A nanobody against a sigma factor region 4 domain protein from Novosphingobium

The target was a Novosphingobium protein containing an RNA polymerase sigma factor 70 region 4 type 2 domain.

Target sequence: MSRQPSRRALLRAERRGLSRMTPFQREVFLTLRIETVSYAELARHHGVGVGEIETAFTQALLILMRCVREREPWWRRLWPW

The binder was a 118-residue nanobody, numbered here sequentially rather than by an antibody scheme.

Starting sequence: QVQLQESGGGLVQAGGSLRLSCAGSGRLSSFPLIAWFRQAPGKEREFVSSILRKGSSTVYRDSVKGRFTIARDNAANAVYLQMNSLKPEDTAVYYCAAVDQRPMRFYWGQGTQVTVSS

The two are predicted to dock like this:
């Protein structure tokens, strides 16, 4: 049983996760990843409550966790070397 | 880099309570998200509850809402899952997970067994 995914597998899982997020979840996730903004600032920017930002961020992270755990076709782990 | 260790599992009768703890070798408060998952024999690991580093936002699987409470104690460097009104279907190995986003990394504990007898 594989113990840890490679950096490349993690990047592939991240791309899958981003594609599965709603546009709002994705924007919240990417903004909080790149910028040092508070949840309150982001909520004001989007015209929503802070709880909506927190929920979106949580759901985005949970989507990524599920994507990382998904099985990939075996040939993807061996290719390209 | 970070090792997580769950504790507090055991055998309990239906209707009983248990409190699970998650401790880390590094600061748990540095992770955007700490979560509990569980896995029953023959089933996939499923989400139970999560708590954000900033704010007090918590999320629960529908089937545990009102019965389970996740909390963090930064002074103790721990995250807890208080499980009340336990049912036999809550029987599983419970895992603590920590999620980092810079870079994207996921850490899992070894798990703690919870068994609820009817």

The site was mostly helical. Target residues F57, L61, L62, L64, M65 and V68 formed a hydrophobic strip, bordered by Y39, E54 and T58, with R33 and R69 also within the binder's reach. All structures and binding effects described here came from computation, not measurement. Each step mutated the current lead, meaning the best design up to that point.

Step 1. After L52→N in CDR2 and F106→V in CDR3, the predicted affinity was far lower. Binder L52 had rested against target Y39, E54 and F57, and binder F106 against target L10, L64, M65 and V68. The variant had no reliable pose. Both mutations removed nonpolar surface, but this step alone could not apportion the loss. The starting design remained the current lead.

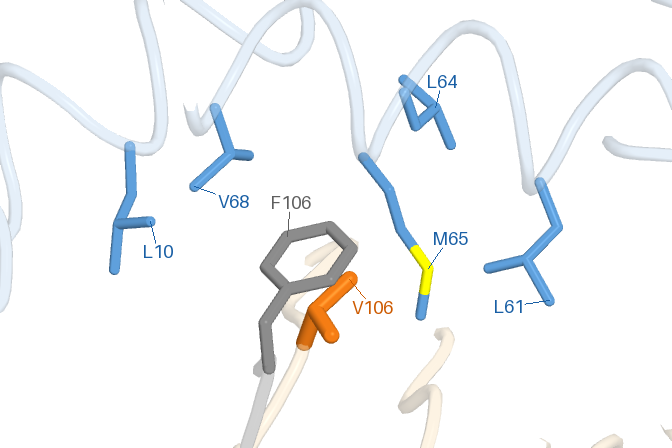
F106→V is shown with the old side chain gray, the new one orange, and target L10, L61, L64, M65 and V68 blue. These views use one predicted model apiece and draw its polar contacts as dashes; the discussion ignores those that don't recur across predictions.

Step 2. The CDR2 pair K54→M and S56→N was predicted to be strongly affinity-reducing. Binder K54 had lain against target Y39, while binder S56 only grazed target E54. Methionine kept a long chain but gave up a positive charge, which may have suited those aromatic and acidic surroundings. No dependable pose was available to check this, and the pair was dropped.

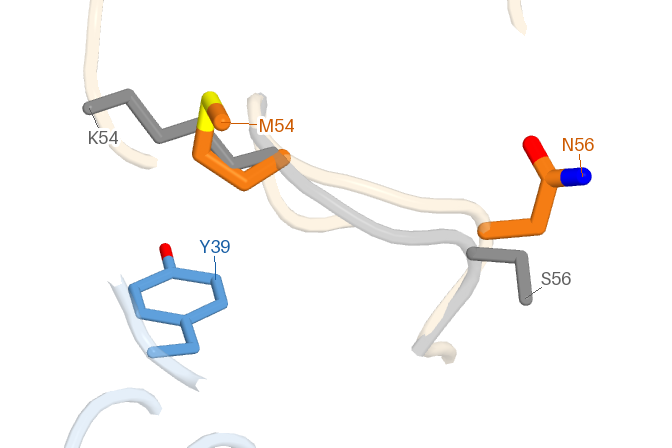
K54→M and S56→N are overlaid on the earlier design's pose beside target Y39.

Step 3. G55→H in CDR2 rendered the modelled binder less sticky toward the target. The glycine had made only glancing contact with target Y39 and E54, and the variant could not be placed with confidence. Glycine may have mattered for its small size or for the backbone angles it allowed the loop. It was retained.

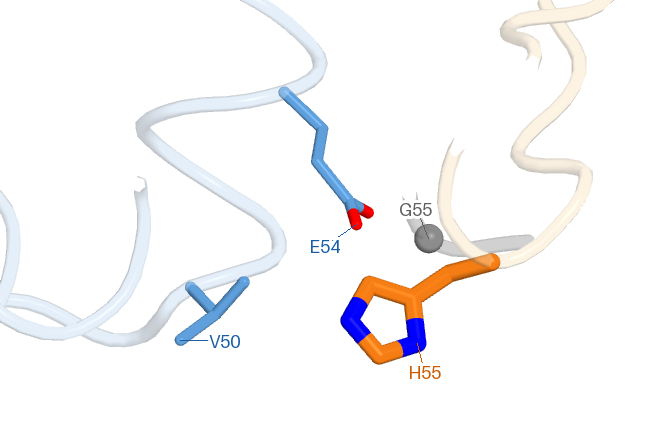
G55→H appears with target V50 and E54.

Step 4. With K54→I and V59→T in CDR2, computed binding weakened relative to the current lead. Binder K54 had touched target Y39, and binder V59 target T58; the new contacts were uncertain. Losing the lysine's charge or exchanging a valine methyl for a hydroxyl could each have been responsible. Neither mutation was kept.

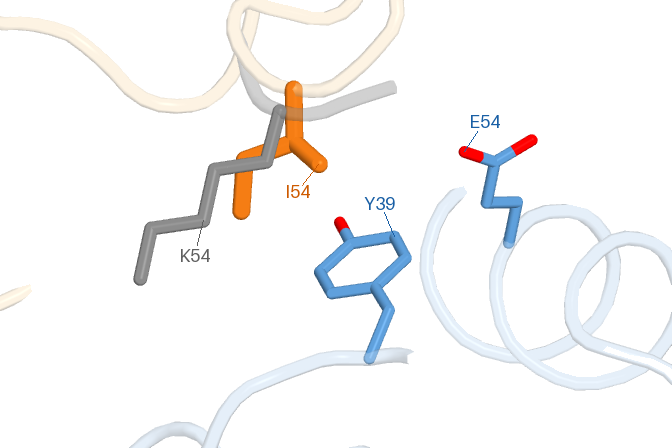
K54→I appears with target Y39 and E54.

Step 5. L52→I and G55→N in CDR2 were expected to leave the nanobody binding far less tightly. No trustworthy pose emerged. Isoleucine branches closer to the backbone than leucine and may have fitted poorly among target Y39, E54 and F57. However, replacing binder G55 had already proved unfavorable once, so either change could have contributed. Both were discarded.

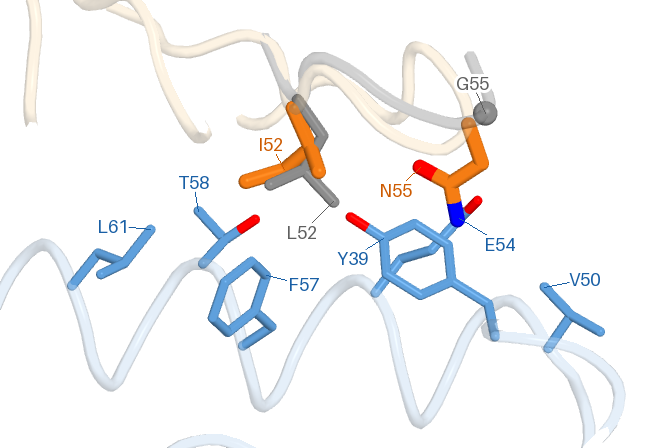
L52→I and G55→N are overlaid on the earlier pose near target Y39, E54, F57 and T58.

Step 6. After S50→H in CDR2 and F106→T in CDR3, the predicted affinity was much lower. Binder S50 had scarcely reached target T58 and L62, whereas binder F106 had covered the patch around target M65 and V68. The variant's placement was unresolved, leaving crowding by histidine and a poorly satisfied threonine hydroxyl as conjectures. The current lead stood.

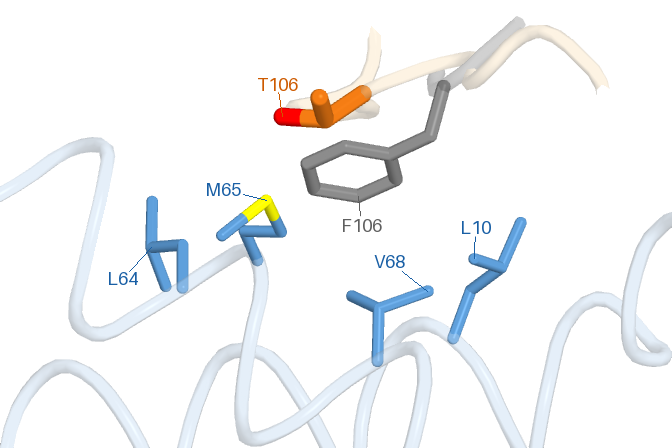
F106→T appears with target L10, L64, M65 and V68.

Step 7. F106→V alone was predicted to be affinity-enhancing. Valine gave up the ring's contacts with target L10 and L64, kept M65 and V68, and gained a backbone hydrogen bond to target Q4. The smaller nonpolar side chain may have let CDR3 settle against the target's N-terminal segment. This variant became the current lead, and it pointed to L52→N as the damaging mutation in step 1.

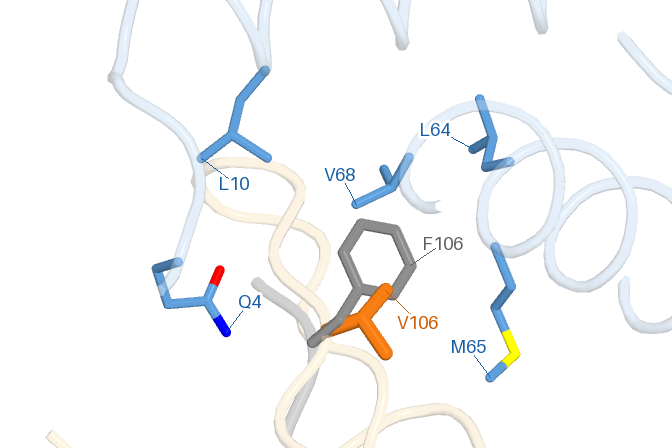
F106→V appears with target Q4, L10, L64, M65 and V68.

Step 8. S57→A in CDR2 and R105→V in CDR3 made the binder less sticky in the prediction. Alanine still met target E54, and valine, like the arginine before it, only brushed target Q4 and L10. The contacts therefore did not explain the decline, although a hydroxyl and a charge had been removed. The pair was set aside.

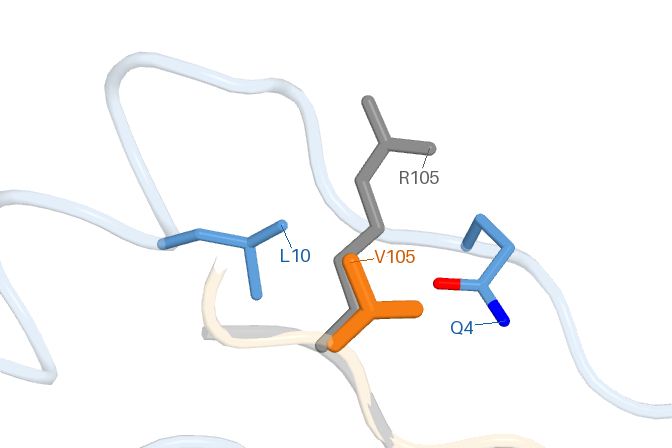
R105→V appears with target Q4 and L10.

Step 9. With L52→Q in CDR2 and A97→W in CDR3, computed binding weakened greatly. The variant lacked a credible pose. Glutamine put a polar amide where leucine had met target Y39, E54 and F57, while tryptophan may have been too large for the spot where alanine skimmed target M65. Neither went forward.

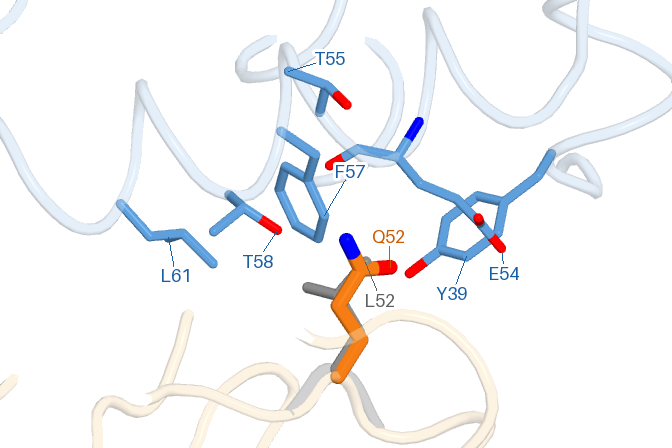
L52→Q is overlaid on the earlier pose near target Y39, E54, F57 and T58.

Step 10. R102→K and M104→L in CDR3 were expected to leave the nanobody binding more tightly. Lysine stayed against target R33 but lost arginine's hydrogen bond to that residue's backbone. Leucine kept methionine's contact with target L64 and added E14 and V68, while binder L52 gained target T58. Broader packing plausibly outweighed the lost bond, though neither mutation was tested alone. Both entered the current lead.

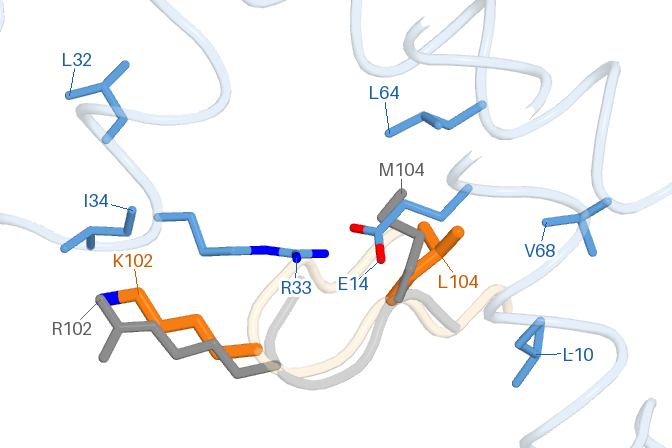
M104→L and R102→K appear with target residues including E14, R33, L64 and V68.

Step 11. After S56→D in CDR2 and V99→I in CDR3, the predicted affinity was higher. Binder position 56 had no stable target contact before or after. Valine had touched only target M65, whereas isoleucine reached L61 and L64 as well. Binder A35 and A97 also gained target M65, and binder F37 gained target L62, while binder L52 lost target T58. Better filling of the hydrophobic strip was a reasonable explanation, but the added charge could have contributed. Both mutations were carried forward.

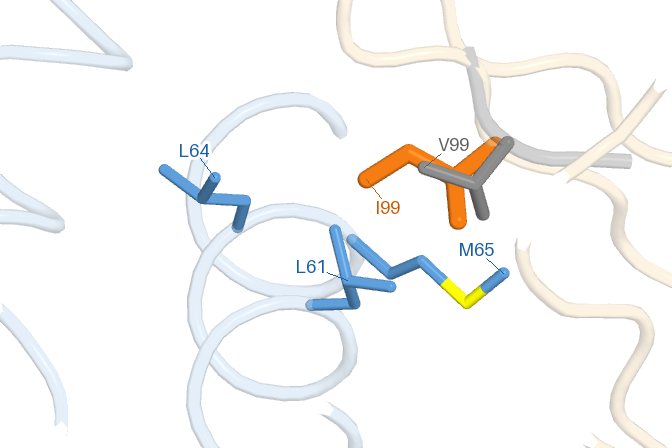
V99→I appears with target L61, L64 and M65.

Step 12. The CDR3 pair A97→P and I99→L was computed to be sharply affinity-reducing. Both positions kept their target partners, and binder S57 gained a hydrogen bond to target E54. However, binder P32, L33 and A35 lost contact with target F57, L62 and M65, respectively. Proline's constrained backbone or leucine's different branching may have displaced neighboring CDR1. The current lead was unchanged.

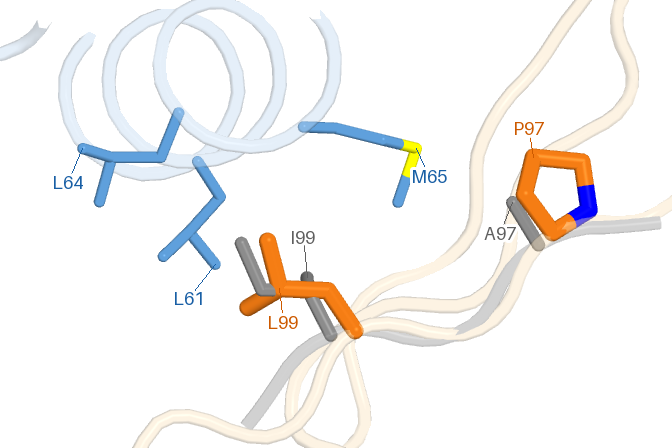
I99→L and A97→P appear with target L61, L64 and M65.

Step 13. L33→Y in CDR1 rendered the modelled binder far less sticky. Leucine had nestled against target L61 and L62, and the tyrosine variant yielded no reliable complex. A rigid ring ending in a hydroxyl probably suited this nonpolar space poorly. As the only change, it directly showed the position's sensitivity, and leucine was retained.

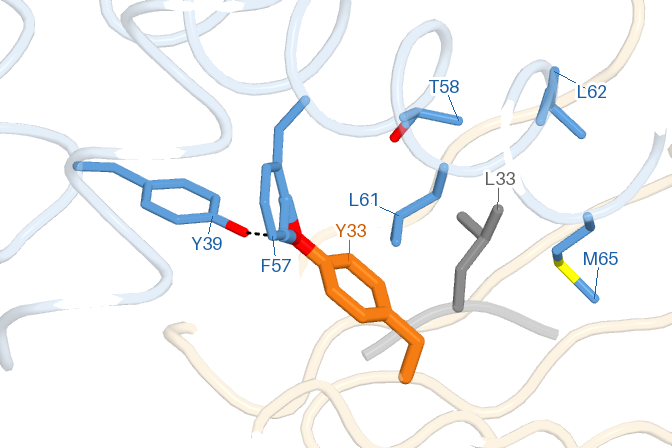
L33→Y appears with target Y39, F57, T58, L61, L62 and M65.

Step 14. With P32→T in CDR1 and V59→I in CDR2, predicted binding improved relative to the current lead. Threonine kept proline's contact with target F57 and added L61; isoleucine kept valine's contact with target T58 and added T55. Binder L104 meanwhile lost target L64 and V68. A less constrained CDR1 backbone, a longer reach from CDR2, or both may have helped. The pair was adopted.

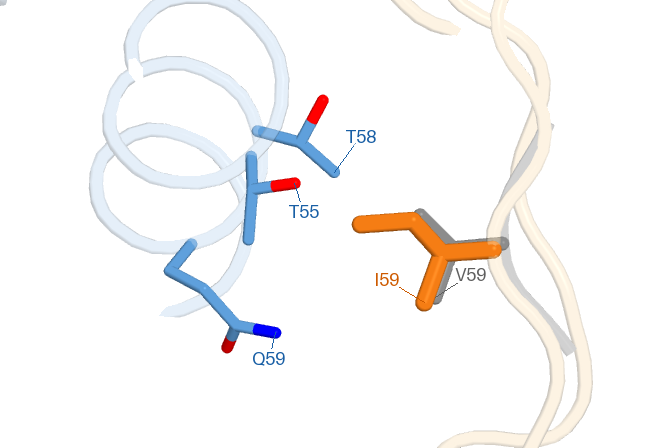
V59→I appears with target T55, T58 and Q59.

Step 15. S57→G in CDR2 and L104→Q in CDR3 were expected to leave the nanobody binding much less tightly. Serine had lain against target E54, and leucine against target L10 and E14. Their replacements could not be located confidently on the target. Glycine may have loosened CDR2, or glutamine may have made a poorer packing partner. Both were rejected.

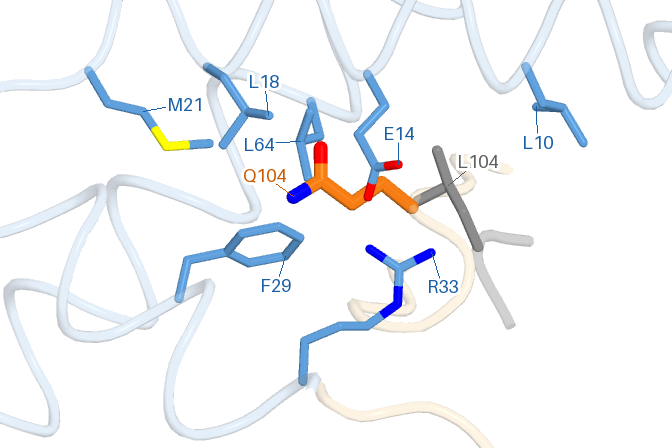
L104→Q is overlaid on the earlier pose near target L10, E14, F29, R33 and L64.

Step 16. After S30→D in CDR1 and the reversion I59→V in CDR2, the predicted affinity was about the same. Binder position 30 made no lasting contact in either form. Valine held target T58 but lost T55, and binder Q101 gained target L61. The T55 contact thus seemed dispensable, unless the other changes offset its loss. The current lead kept S30 and I59.

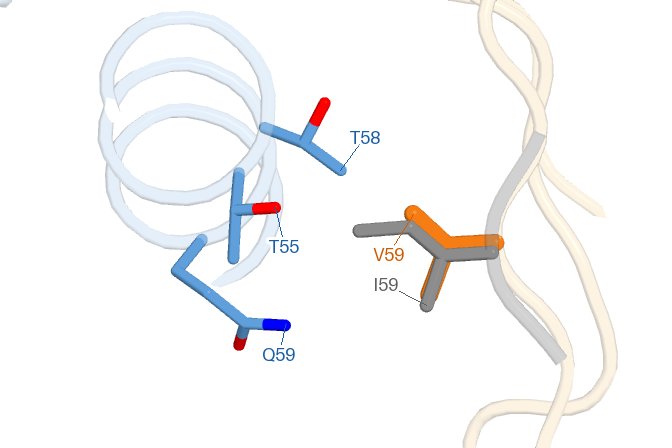
I59→V appears with target T55, T58 and Q59.

Step 17. L33→F in CDR1 with L104→F in CDR3 was computed to be strongly affinity-reducing. Binder F33 added target M65 to leucine's T58, L61 and L62, and binder F104 added target L64 and V68 to L10 and E14. Binder K54 also gained a hydrogen bond to the backbone of target V37. Yet binder T32 lost target L61, and binder A35 and A97 lost target M65. The rings may have made their contacts at their neighbors' expense. Neither was kept.

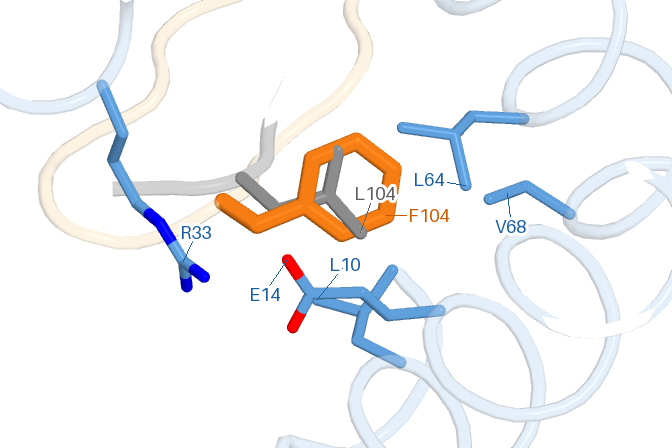
L104→F appears with target L10, E14, R33, L64 and V68.

Step 18. L33→I in CDR1 and Y107→S in CDR3 made the binder much less sticky in the prediction. Isoleucine retained target T58 and L61 but no longer reached L62, and serine lost tyrosine's contact with target Q4. Each mutation removed packing, so either could have explained the decline. The current lead stayed in place.

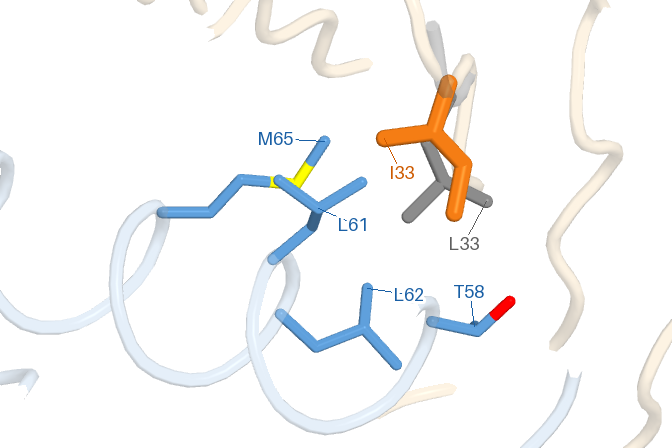
L33→I appears with target T58, L61, L62 and M65.

Step 19. With L33→F in CDR1 and I59→L in CDR2, computed binding weakened greatly. Binder L59 kept target T58 but lost T55. Phenylalanine again added target M65, and again binder T32 lost target L61 while binder A35 and A97 lost target M65. This repetition of step 17 suggested that the shared ring disturbed the surrounding fit, although it was never tested alone. The pair was dropped.

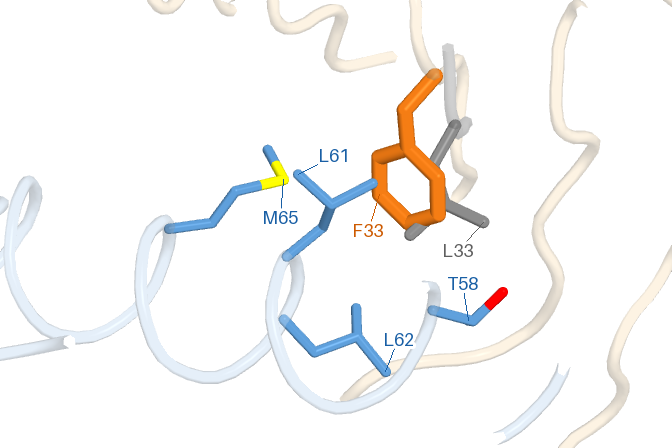
L33→F appears with target T58, L61, L62 and M65.

The best design overall came from step 14 and carried P32→T, S56→D, V59→I, V99→I, R102→K, M104→L and F106→V. It was predicted to bind far better than the starting design, and its interface was modelled with confidence.

Final sequence: QVQLQESGGGLVQAGGSLRLSCAGSGRLSSFTLIAWFRQAPGKEREFVSSILRKGDSTIYRDSVKGRFTIARDNAANAVYLQMNSLKPEDTAVYYCAAIDQKPLRVYWGQGTQVTVSS

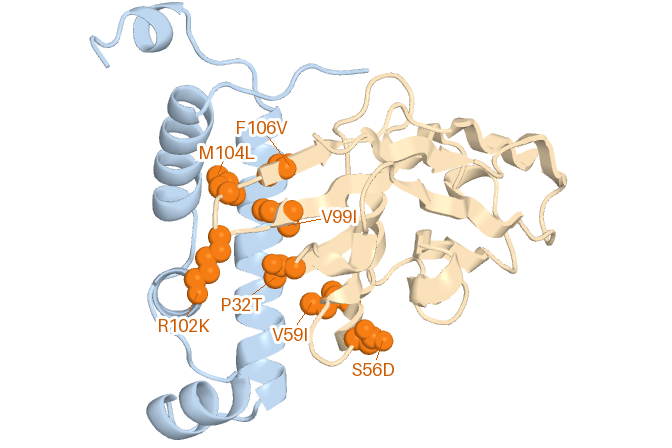
The final complex is shown with the target pale blue, the binder pale orange, and side chains that differ from the start as orange spheres.

The predictions favored a binder that covered the target's hydrophobic strip with closely fitting, medium-sized aliphatic side chains. At the center, binder L33 met target T58, L61 and L62, and binder I99 met target L61, L64 and M65. Binder V106, the only substitution shown to help by itself, lay on target M65 and V68. The binder's small A35 and A97 and its framework aromatics F37, F47 and W108 completed the cover around target L62 and M65, although those aromatics were never varied.

Toward the edges, the predictions favored binder L52 against target Y39, E54 and F57, with glycine at binder position 55. Evidence from paired mutations, and therefore less certain, supported binder T32 against target F57 and L61, binder L104 against target L10 and E14, and binder K102 against target R33. It likewise supported keeping binder K54, S57 and Y107, with either isoleucine or valine at binder position 59.

The predictions disfavored designs with an aromatic ring or isoleucine at binder position 33, a polar amide at 52, a replacement for glycine at 55, or tryptophan or proline at 97, though most of these came with a second mutation. Extra contacts at a mutated residue did not ensure better predicted binding: the favored designs also preserved the neighboring packing on target L61, L62 and M65.